# Swapping side chains on a minibinder for a Saliniramus acetyltransferase

The binder covered a patch of a GNAT-family acetyltransferase from Saliniramus, made up of a partly hydrophobic helical face and a neighbouring loop rich in aspartates. The binder had 81 residues, arranged as three helices and an arginine-rich tail.

Target: MSVIRPVRDGDAQDLFGLLTLCFAEYPGCFTDPHDDLPDLLRPASHAAENGIDFFVIEDDGGRVCASIAMDNPAPQTIEIHRLYVRPDCRGRGLARMLVDHVETRARAAGATRIILWSDTRFENAHALYEKRGYVRAPQARELGDVSGSVEWFFDKKL

Starting binder: MSEFEELEALADALQQGIAEYLDDLKRSKDPDEALIAYLEEVLARHYGGKAERRREYERLGEEEYFEARRERYERRGGRRR

Modelled complex:
């Protein structure tokens, strides 16, 4: 049974592994603990310090296999970050469950929109968001990172 | 323990976990060759970059090492997704 729980600082290793495996699906995406994880070394502590709600799902072996984070960058606006599902845990509705969780919390908090930035290579995530009523904006941003990442902006009115 | 050492310990633990997972993938009935090649490259990059990270850290010290990495992160427009 899949249960959403808040992240713990002890989840750091599992979260980095999760990112590495998700990035493996996309040529040119690589992780580096010193570049990609400063925020994830003590993920619960960092989230608390920065007003981030960060949630995970454990697999049957007690390892983190999916994640989502949210923060409030502007009044009545929630932003999604860190939506990942380990490839071997896909097809179980975990991503939908995590997005539902955020949308429910966003509505309960009085938010009127949810936004996010998603790497142009993450086509499965784009399809999920679009099926759920998120609209991709025409603008993109370049991150200038080692992976050459470009991100599209997605927006949903609640 | 310094933040550098904590991150290196995390990298070492992840490296070991990836190596064990690779062994499982290679023994599977229908191995995913692309995933195997990717994970082997991840392992090679961690080894190839490890000595360089240590030398840079020893040269700069903790504060300056992470400040340099923060500057690269901010120039890139923020957090990776």

All complexes here were modelled, so the structures and binding outcomes are predictions, not measurements.

## 1. L14M

With L14M in helix 1, the modelled interaction got stronger. Leucine had packed against the target's F16, while methionine also reached A12 and P33. Its longer, flexible chain probably fitted this hydrophobic patch better. The variant became the running best.

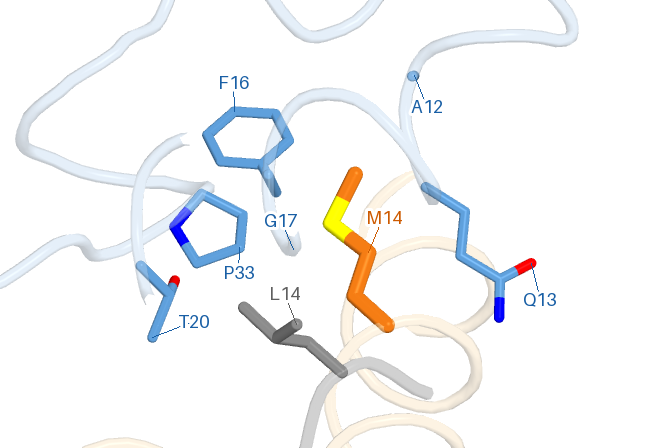
L14M near target A12, F16 and P33, with the old side chain gray, the new one orange and target residues blue. These views use one predicted model apiece and draw its polar contacts as dashes; the discussion ignores those that don't recur across predictions.

## 2. L35K, E41Y and V42I

These helix 2 swaps scored below the running best and were dropped. Binder L35 had grazed the target's L21 and A24, E41 had rested on F30, and V42 on T20 and F30. The variant had no reliable pose, so its contacts could not be read or any one swap blamed.

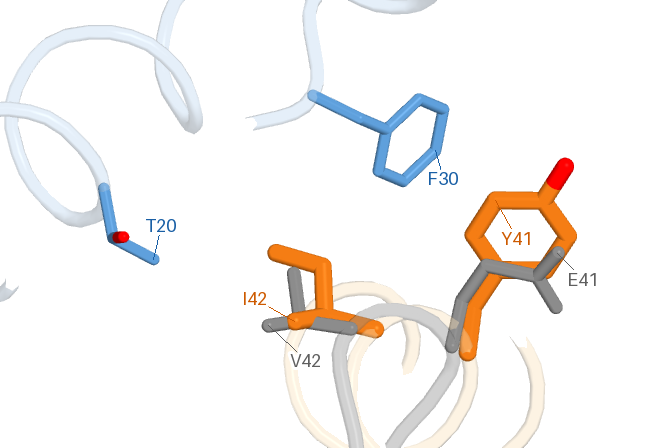
V42I and E41Y beside target T20 and F30, overlaid on the earlier pose.

## 3. G17D, Y38N and R69M

This variant, with a swap in each helix, came out far ahead in the prediction. Glycine 17 had hardly reached the target's Q13; aspartate hydrogen-bonded to it and formed a salt bridge with R63, despite the like charge of D14 nearby. Binder Y38 had spread over T20, F23, A24 and F30, whereas the compact asparagine settled on A24 and hydrogen-bonded to its backbone. M69 gave up arginine's salt bridge to the target's D35 but kept H34 and added P38.

The pose shifted too, bringing binder L7 onto the target's F16 and P33. No swap could be credited individually, and all three entered the running best.

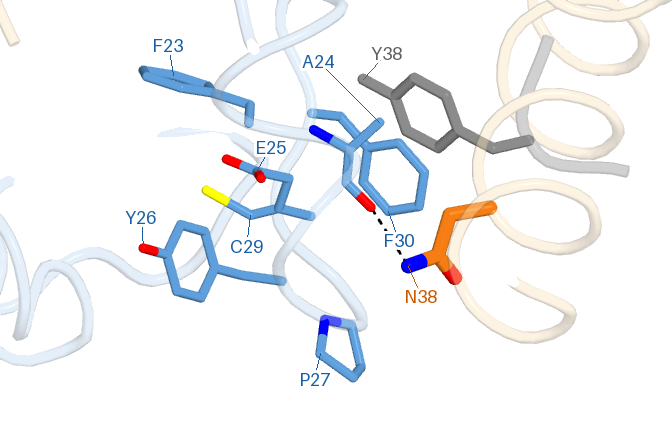
Y38N beside the target stretch from F23 to P27, with C29 and F30.

## 4. L35K

On its own, L35K in helix 2 scored far below the running best. Lysine made a salt bridge with the target's E25 but lost leucine's packing on A24, and binder L39 came off L21. The exposed charge pair apparently could not replace that hydrophobic contact, and leucine stayed.

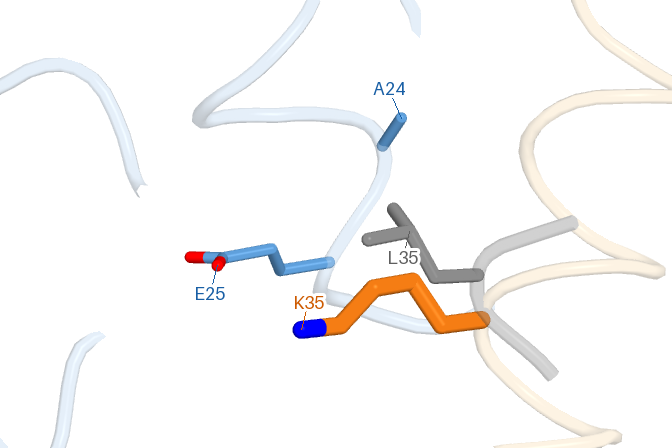
L35K next to target A24 and E25.

## 5. V42A

Trimming helix 2 with V42A came out ahead in the prediction. Valine had packed on the target's T20 and F30, while alanine only brushed T20, and binder R81 gained a hydrogen bond to S149. A smaller, helix-friendly residue may have let the binder settle more comfortably. The swap joined the running best.

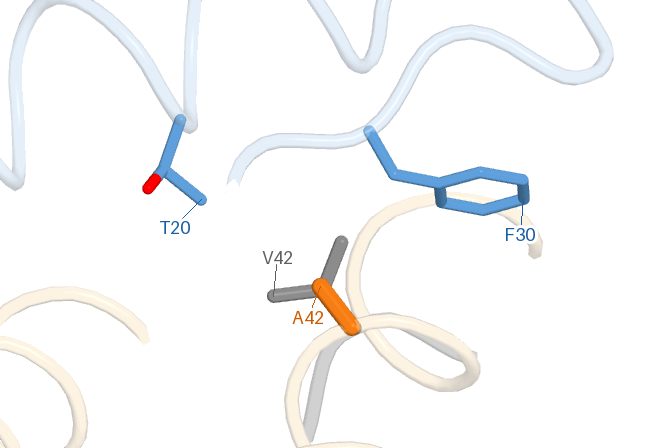
V42A facing target T20 and F30.

## 6. E3M, L39E and R76I

The modelled interaction got much weaker with these swaps, one per helix, and no dependable pose emerged. Binder E3 had paired with the target's R42, L39 had packed on L21 and A24, and R76 had formed salt bridges with D35 and D36. Removing complementary charges or putting a charge against a hydrophobic patch could each have hurt. None was kept.

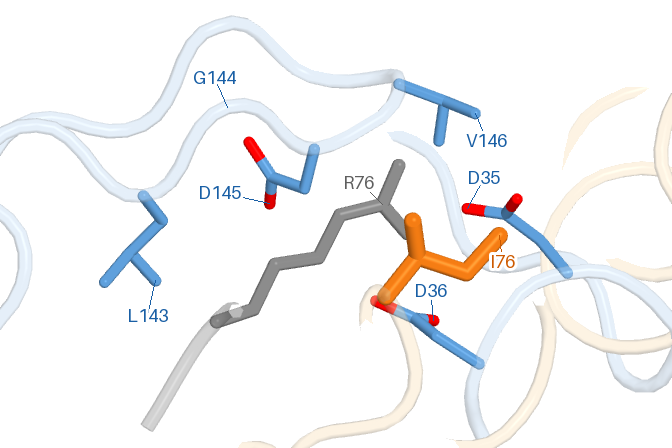
R76I among target D35, D36 and L143 to V146, superimposed on the earlier pose.

## 7. L10V, I18F and R81D

This set fell far behind in the prediction and was discarded. In helix 1, V10 and F18 kept the old contacts with the target's F16, T20 and L21 and even added others. In the tail, R81 had paired with the target's D145, hydrogen-bonded to S149 and packed on F23, L143 and E151; aspartate made no lasting contact. Reversing the charge near acidic residues was a plausible cause, though it was not tested alone.

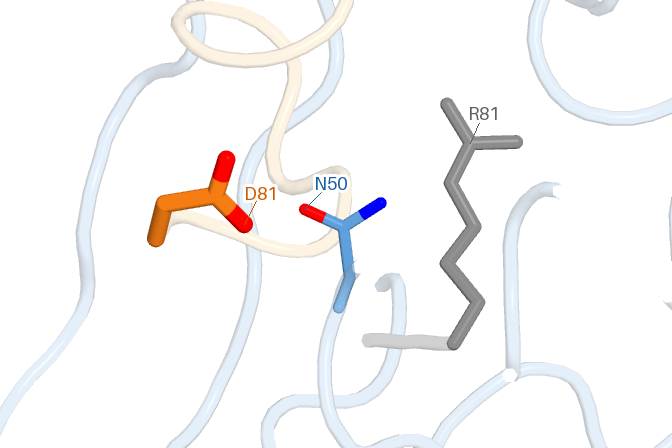
R81D near target N50, with the old binder placed on the new pose.

## 8. Y73F

Y73F in helix 3 scored below the running best, so tyrosine stayed. It had touched the target's D36, P38 and D39, but phenylalanine kept only P38. Binder R72 and R76 also lost hydrogen bonds to the target backbone. The hydroxyl probably suited this acidic edge better than a bare ring did.

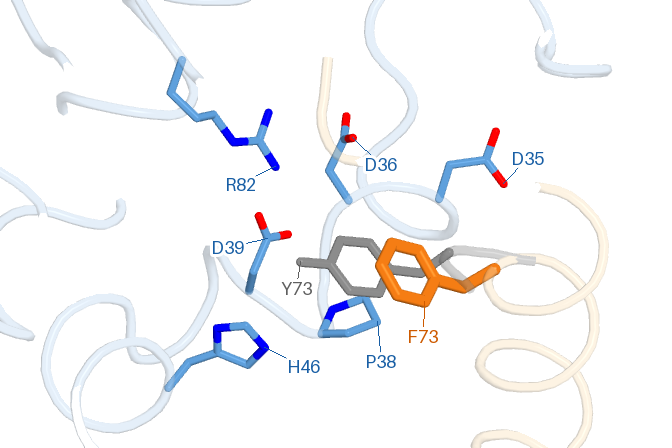
Y73F with target D36, P38, D39 and their neighbours.

## 9. G49I

The modelled interaction got weaker with G49I in helix 2, which was not kept. Glycine had made no steady contact. Isoleucine reached the target's D32, and binder R53 formed a salt bridge there, but R72 lost its backbone hydrogen bonds to H34 and D35. The added bulk may have nudged the binder off its seat on this loop.

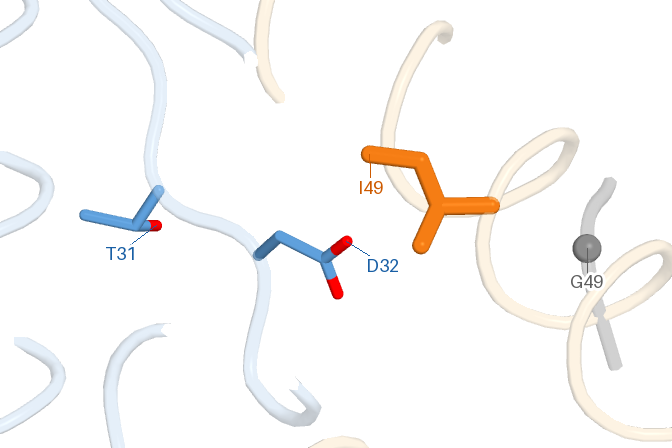
G49I beside target T31 and D32.

## 10. L7I, R76A and R80K

These swaps came out behind in the prediction and were set aside. In helix 1, I7 traded the target's F16 for L37. In helix 3, A76 retained only L143, losing arginine's salt bridges to D35 and D36. In the tail, K80 left the target's H81 and just skimmed R82. The lost charge pairs were a likely contributor, although the effects could not be separated.

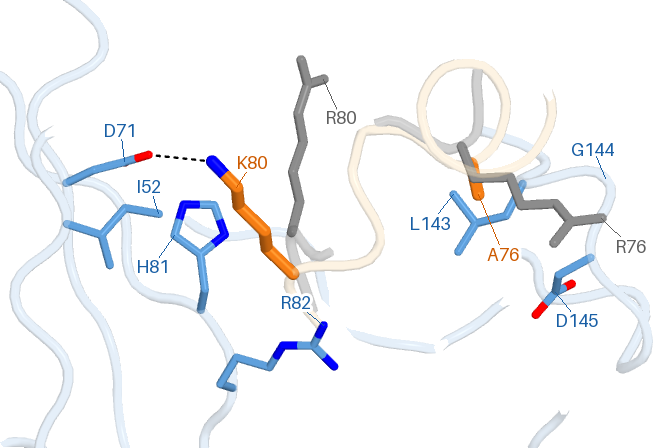
R80K and R76A near target H81, R82 and L143 to D145.

## 11. A13S

A13S in helix 1 scored far below the running best and was dropped. Alanine had packed on the target's Q13, which serine scarcely touched, and binder Y21 and L39 lost contact with D88 and L21, respectively. Serine's lower helix propensity may have mattered, but the contacts did not fully explain so large a drop.

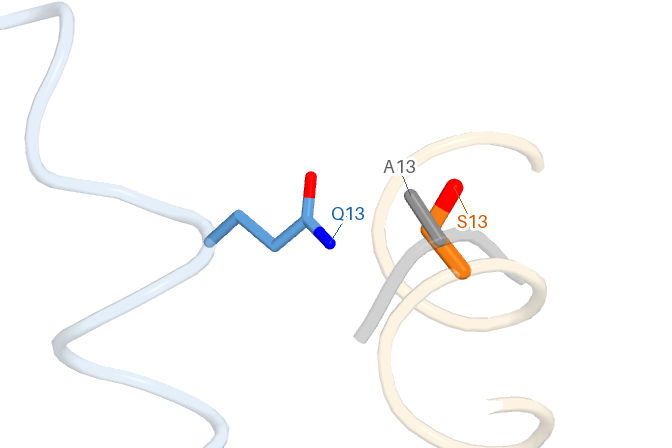
A13S opposite target Q13.

## 12. A13K, Y65H and R80E

The modelled interaction got much weaker with this trio, and none was retained. K13 in helix 1 still packed on the target's Q13, but H65 in helix 3 lost tyrosine's hydrogen bond to H34. In the tail, E80 hydrogen-bonded to the target's H81 and paired with R141, yet lay close to E79 and E151. Repulsion there and a looser hold on H34 were both possible causes.

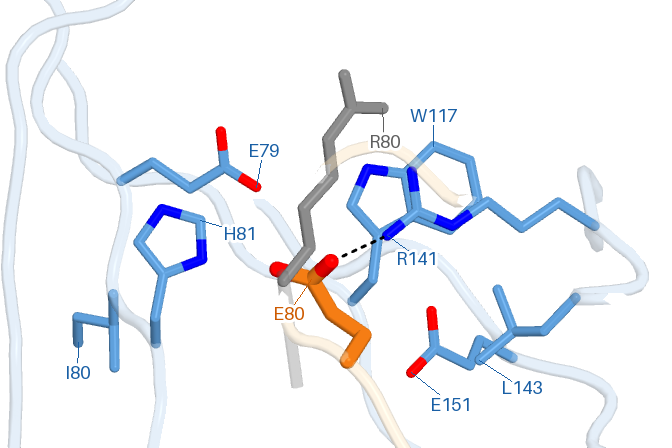
R80E among target E79, H81, R141 and E151.

## 13. A9R

A9R in helix 1 came out behind in the prediction, and alanine stayed. Neither residue made a steady contact with the target. Binder R72, Y73 and R76 lost or rearranged some contacts, but nothing at position 9 itself explained the result.

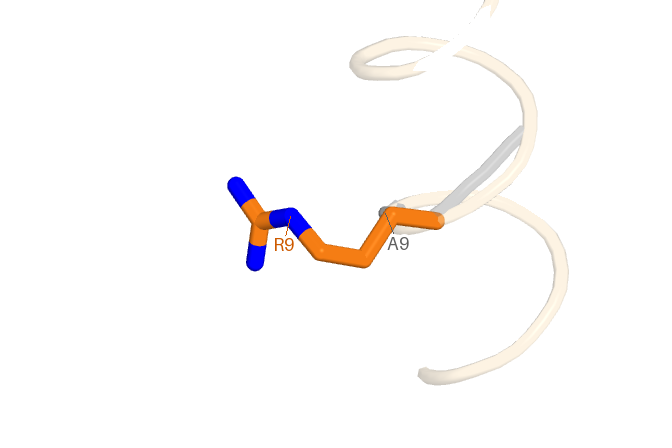
A9R, with no target residue near enough to draw.

## 14. N38H, M69R and Y73F

This combination scored far below the running best and was not adopted. In helix 2, H38 made extensive contacts from the target's F23 to F30, including backbone hydrogen bonds. In helix 3, R69 paired with D32 and D35 but left P38, while F73 moved to D145. The pose shifted, separating binder L7 from P33 and A13 from Q13. The new contacts may have come at the cost of the overall fit, and Y73F had already lost ground alone.

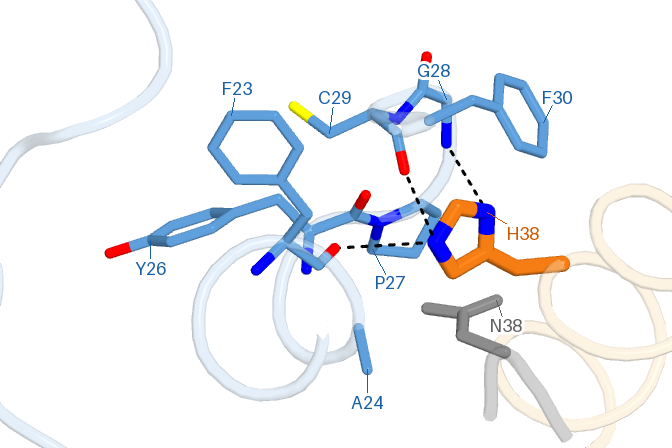
N38H beside target F23, A24 and Y26 to F30.

## 15. E6L, I18P and A42Q

These swaps fell far behind in the prediction, gave no trustworthy pose and were dropped. In helix 1, E6 had paired with the target's R42, and I18 had packed on T20 and L21. Proline could have disrupted that helix, while glutamine at position 42 in helix 2 added bulk where trimming had helped. Their separate effects remained unknown.

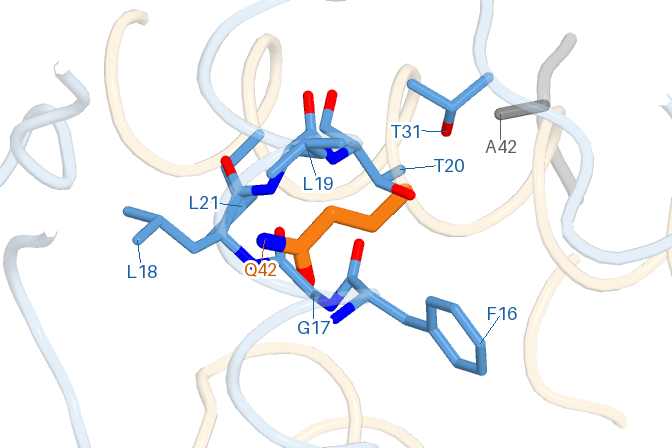
A42Q near target T20, L21 and T31, laid over the earlier pose.

## 16. L7Q, L39M and E41W

The modelled interaction got much weaker here, and the running best stood. In helix 1, polar Q7 lost leucine's packing on the target's F16, P33 and H34, touching just L37 and L41. In helix 2, M39 preserved contact with L21 and A24, and W41 added G28 to F30. The lost hydrophobic packing at position 7 was the likeliest cause, though it was not isolated.

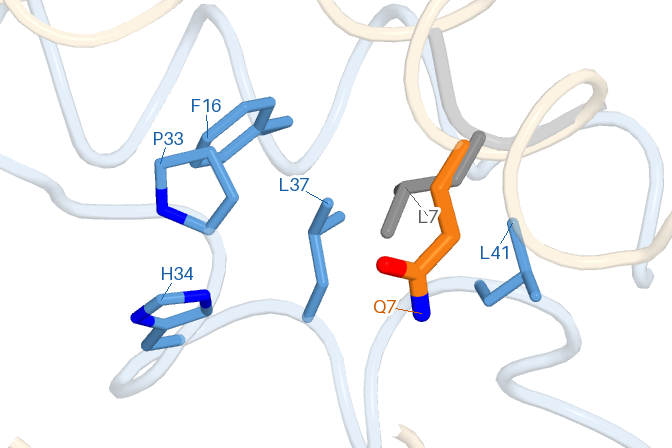
L7Q among target F16, P33, H34, L37 and L41.

## What this target wants from a binder

The best design was the variant from trial 5, carrying L14M, G17D, Y38N, V42A and R69M. It scored far above the start, with a confidently predicted interface.

Final binder: MSEFEELEALADAMQQDIAEYLDDLKRSKDPDEALIANLEEALARHYGGKAERRREYERLGEEEYFEAMRERYERRGGRRR

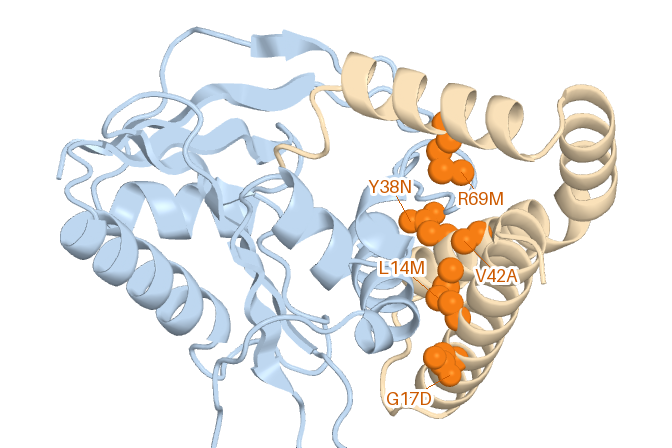
The final complex, with the target pale blue, the binder pale orange and the changed side chains as orange spheres.

The predictions favored hydrophobic residues at binder positions 7 and 14 against the target's F16 and P33, and at 18, 35 and 39 along the face from T20 to A24. Alanine suited positions 13 and 42, and glycine did better than isoleucine at 49. D17, N38 and M69 were favored as a set.

Around the target's H34 and its acidic loop, the preferred model used binder E8 and Y65 for hydrogen bonds, Y73 for packing, and R72 and R76 for salt bridges. At the ends, binder E3 and E6 paired with the target's R42, and R81 with D145.

The predictions argued against lysine at 35, serine at 13, arginine at 9 and phenylalanine at 73. Less certainly, since these swaps came in groups, they disfavored an acidic tail, loss of R76, polar residues at 7 or 39, and proline within helix 1. Extra contacts often accompanied a weaker prediction, especially when existing ones elsewhere were lost.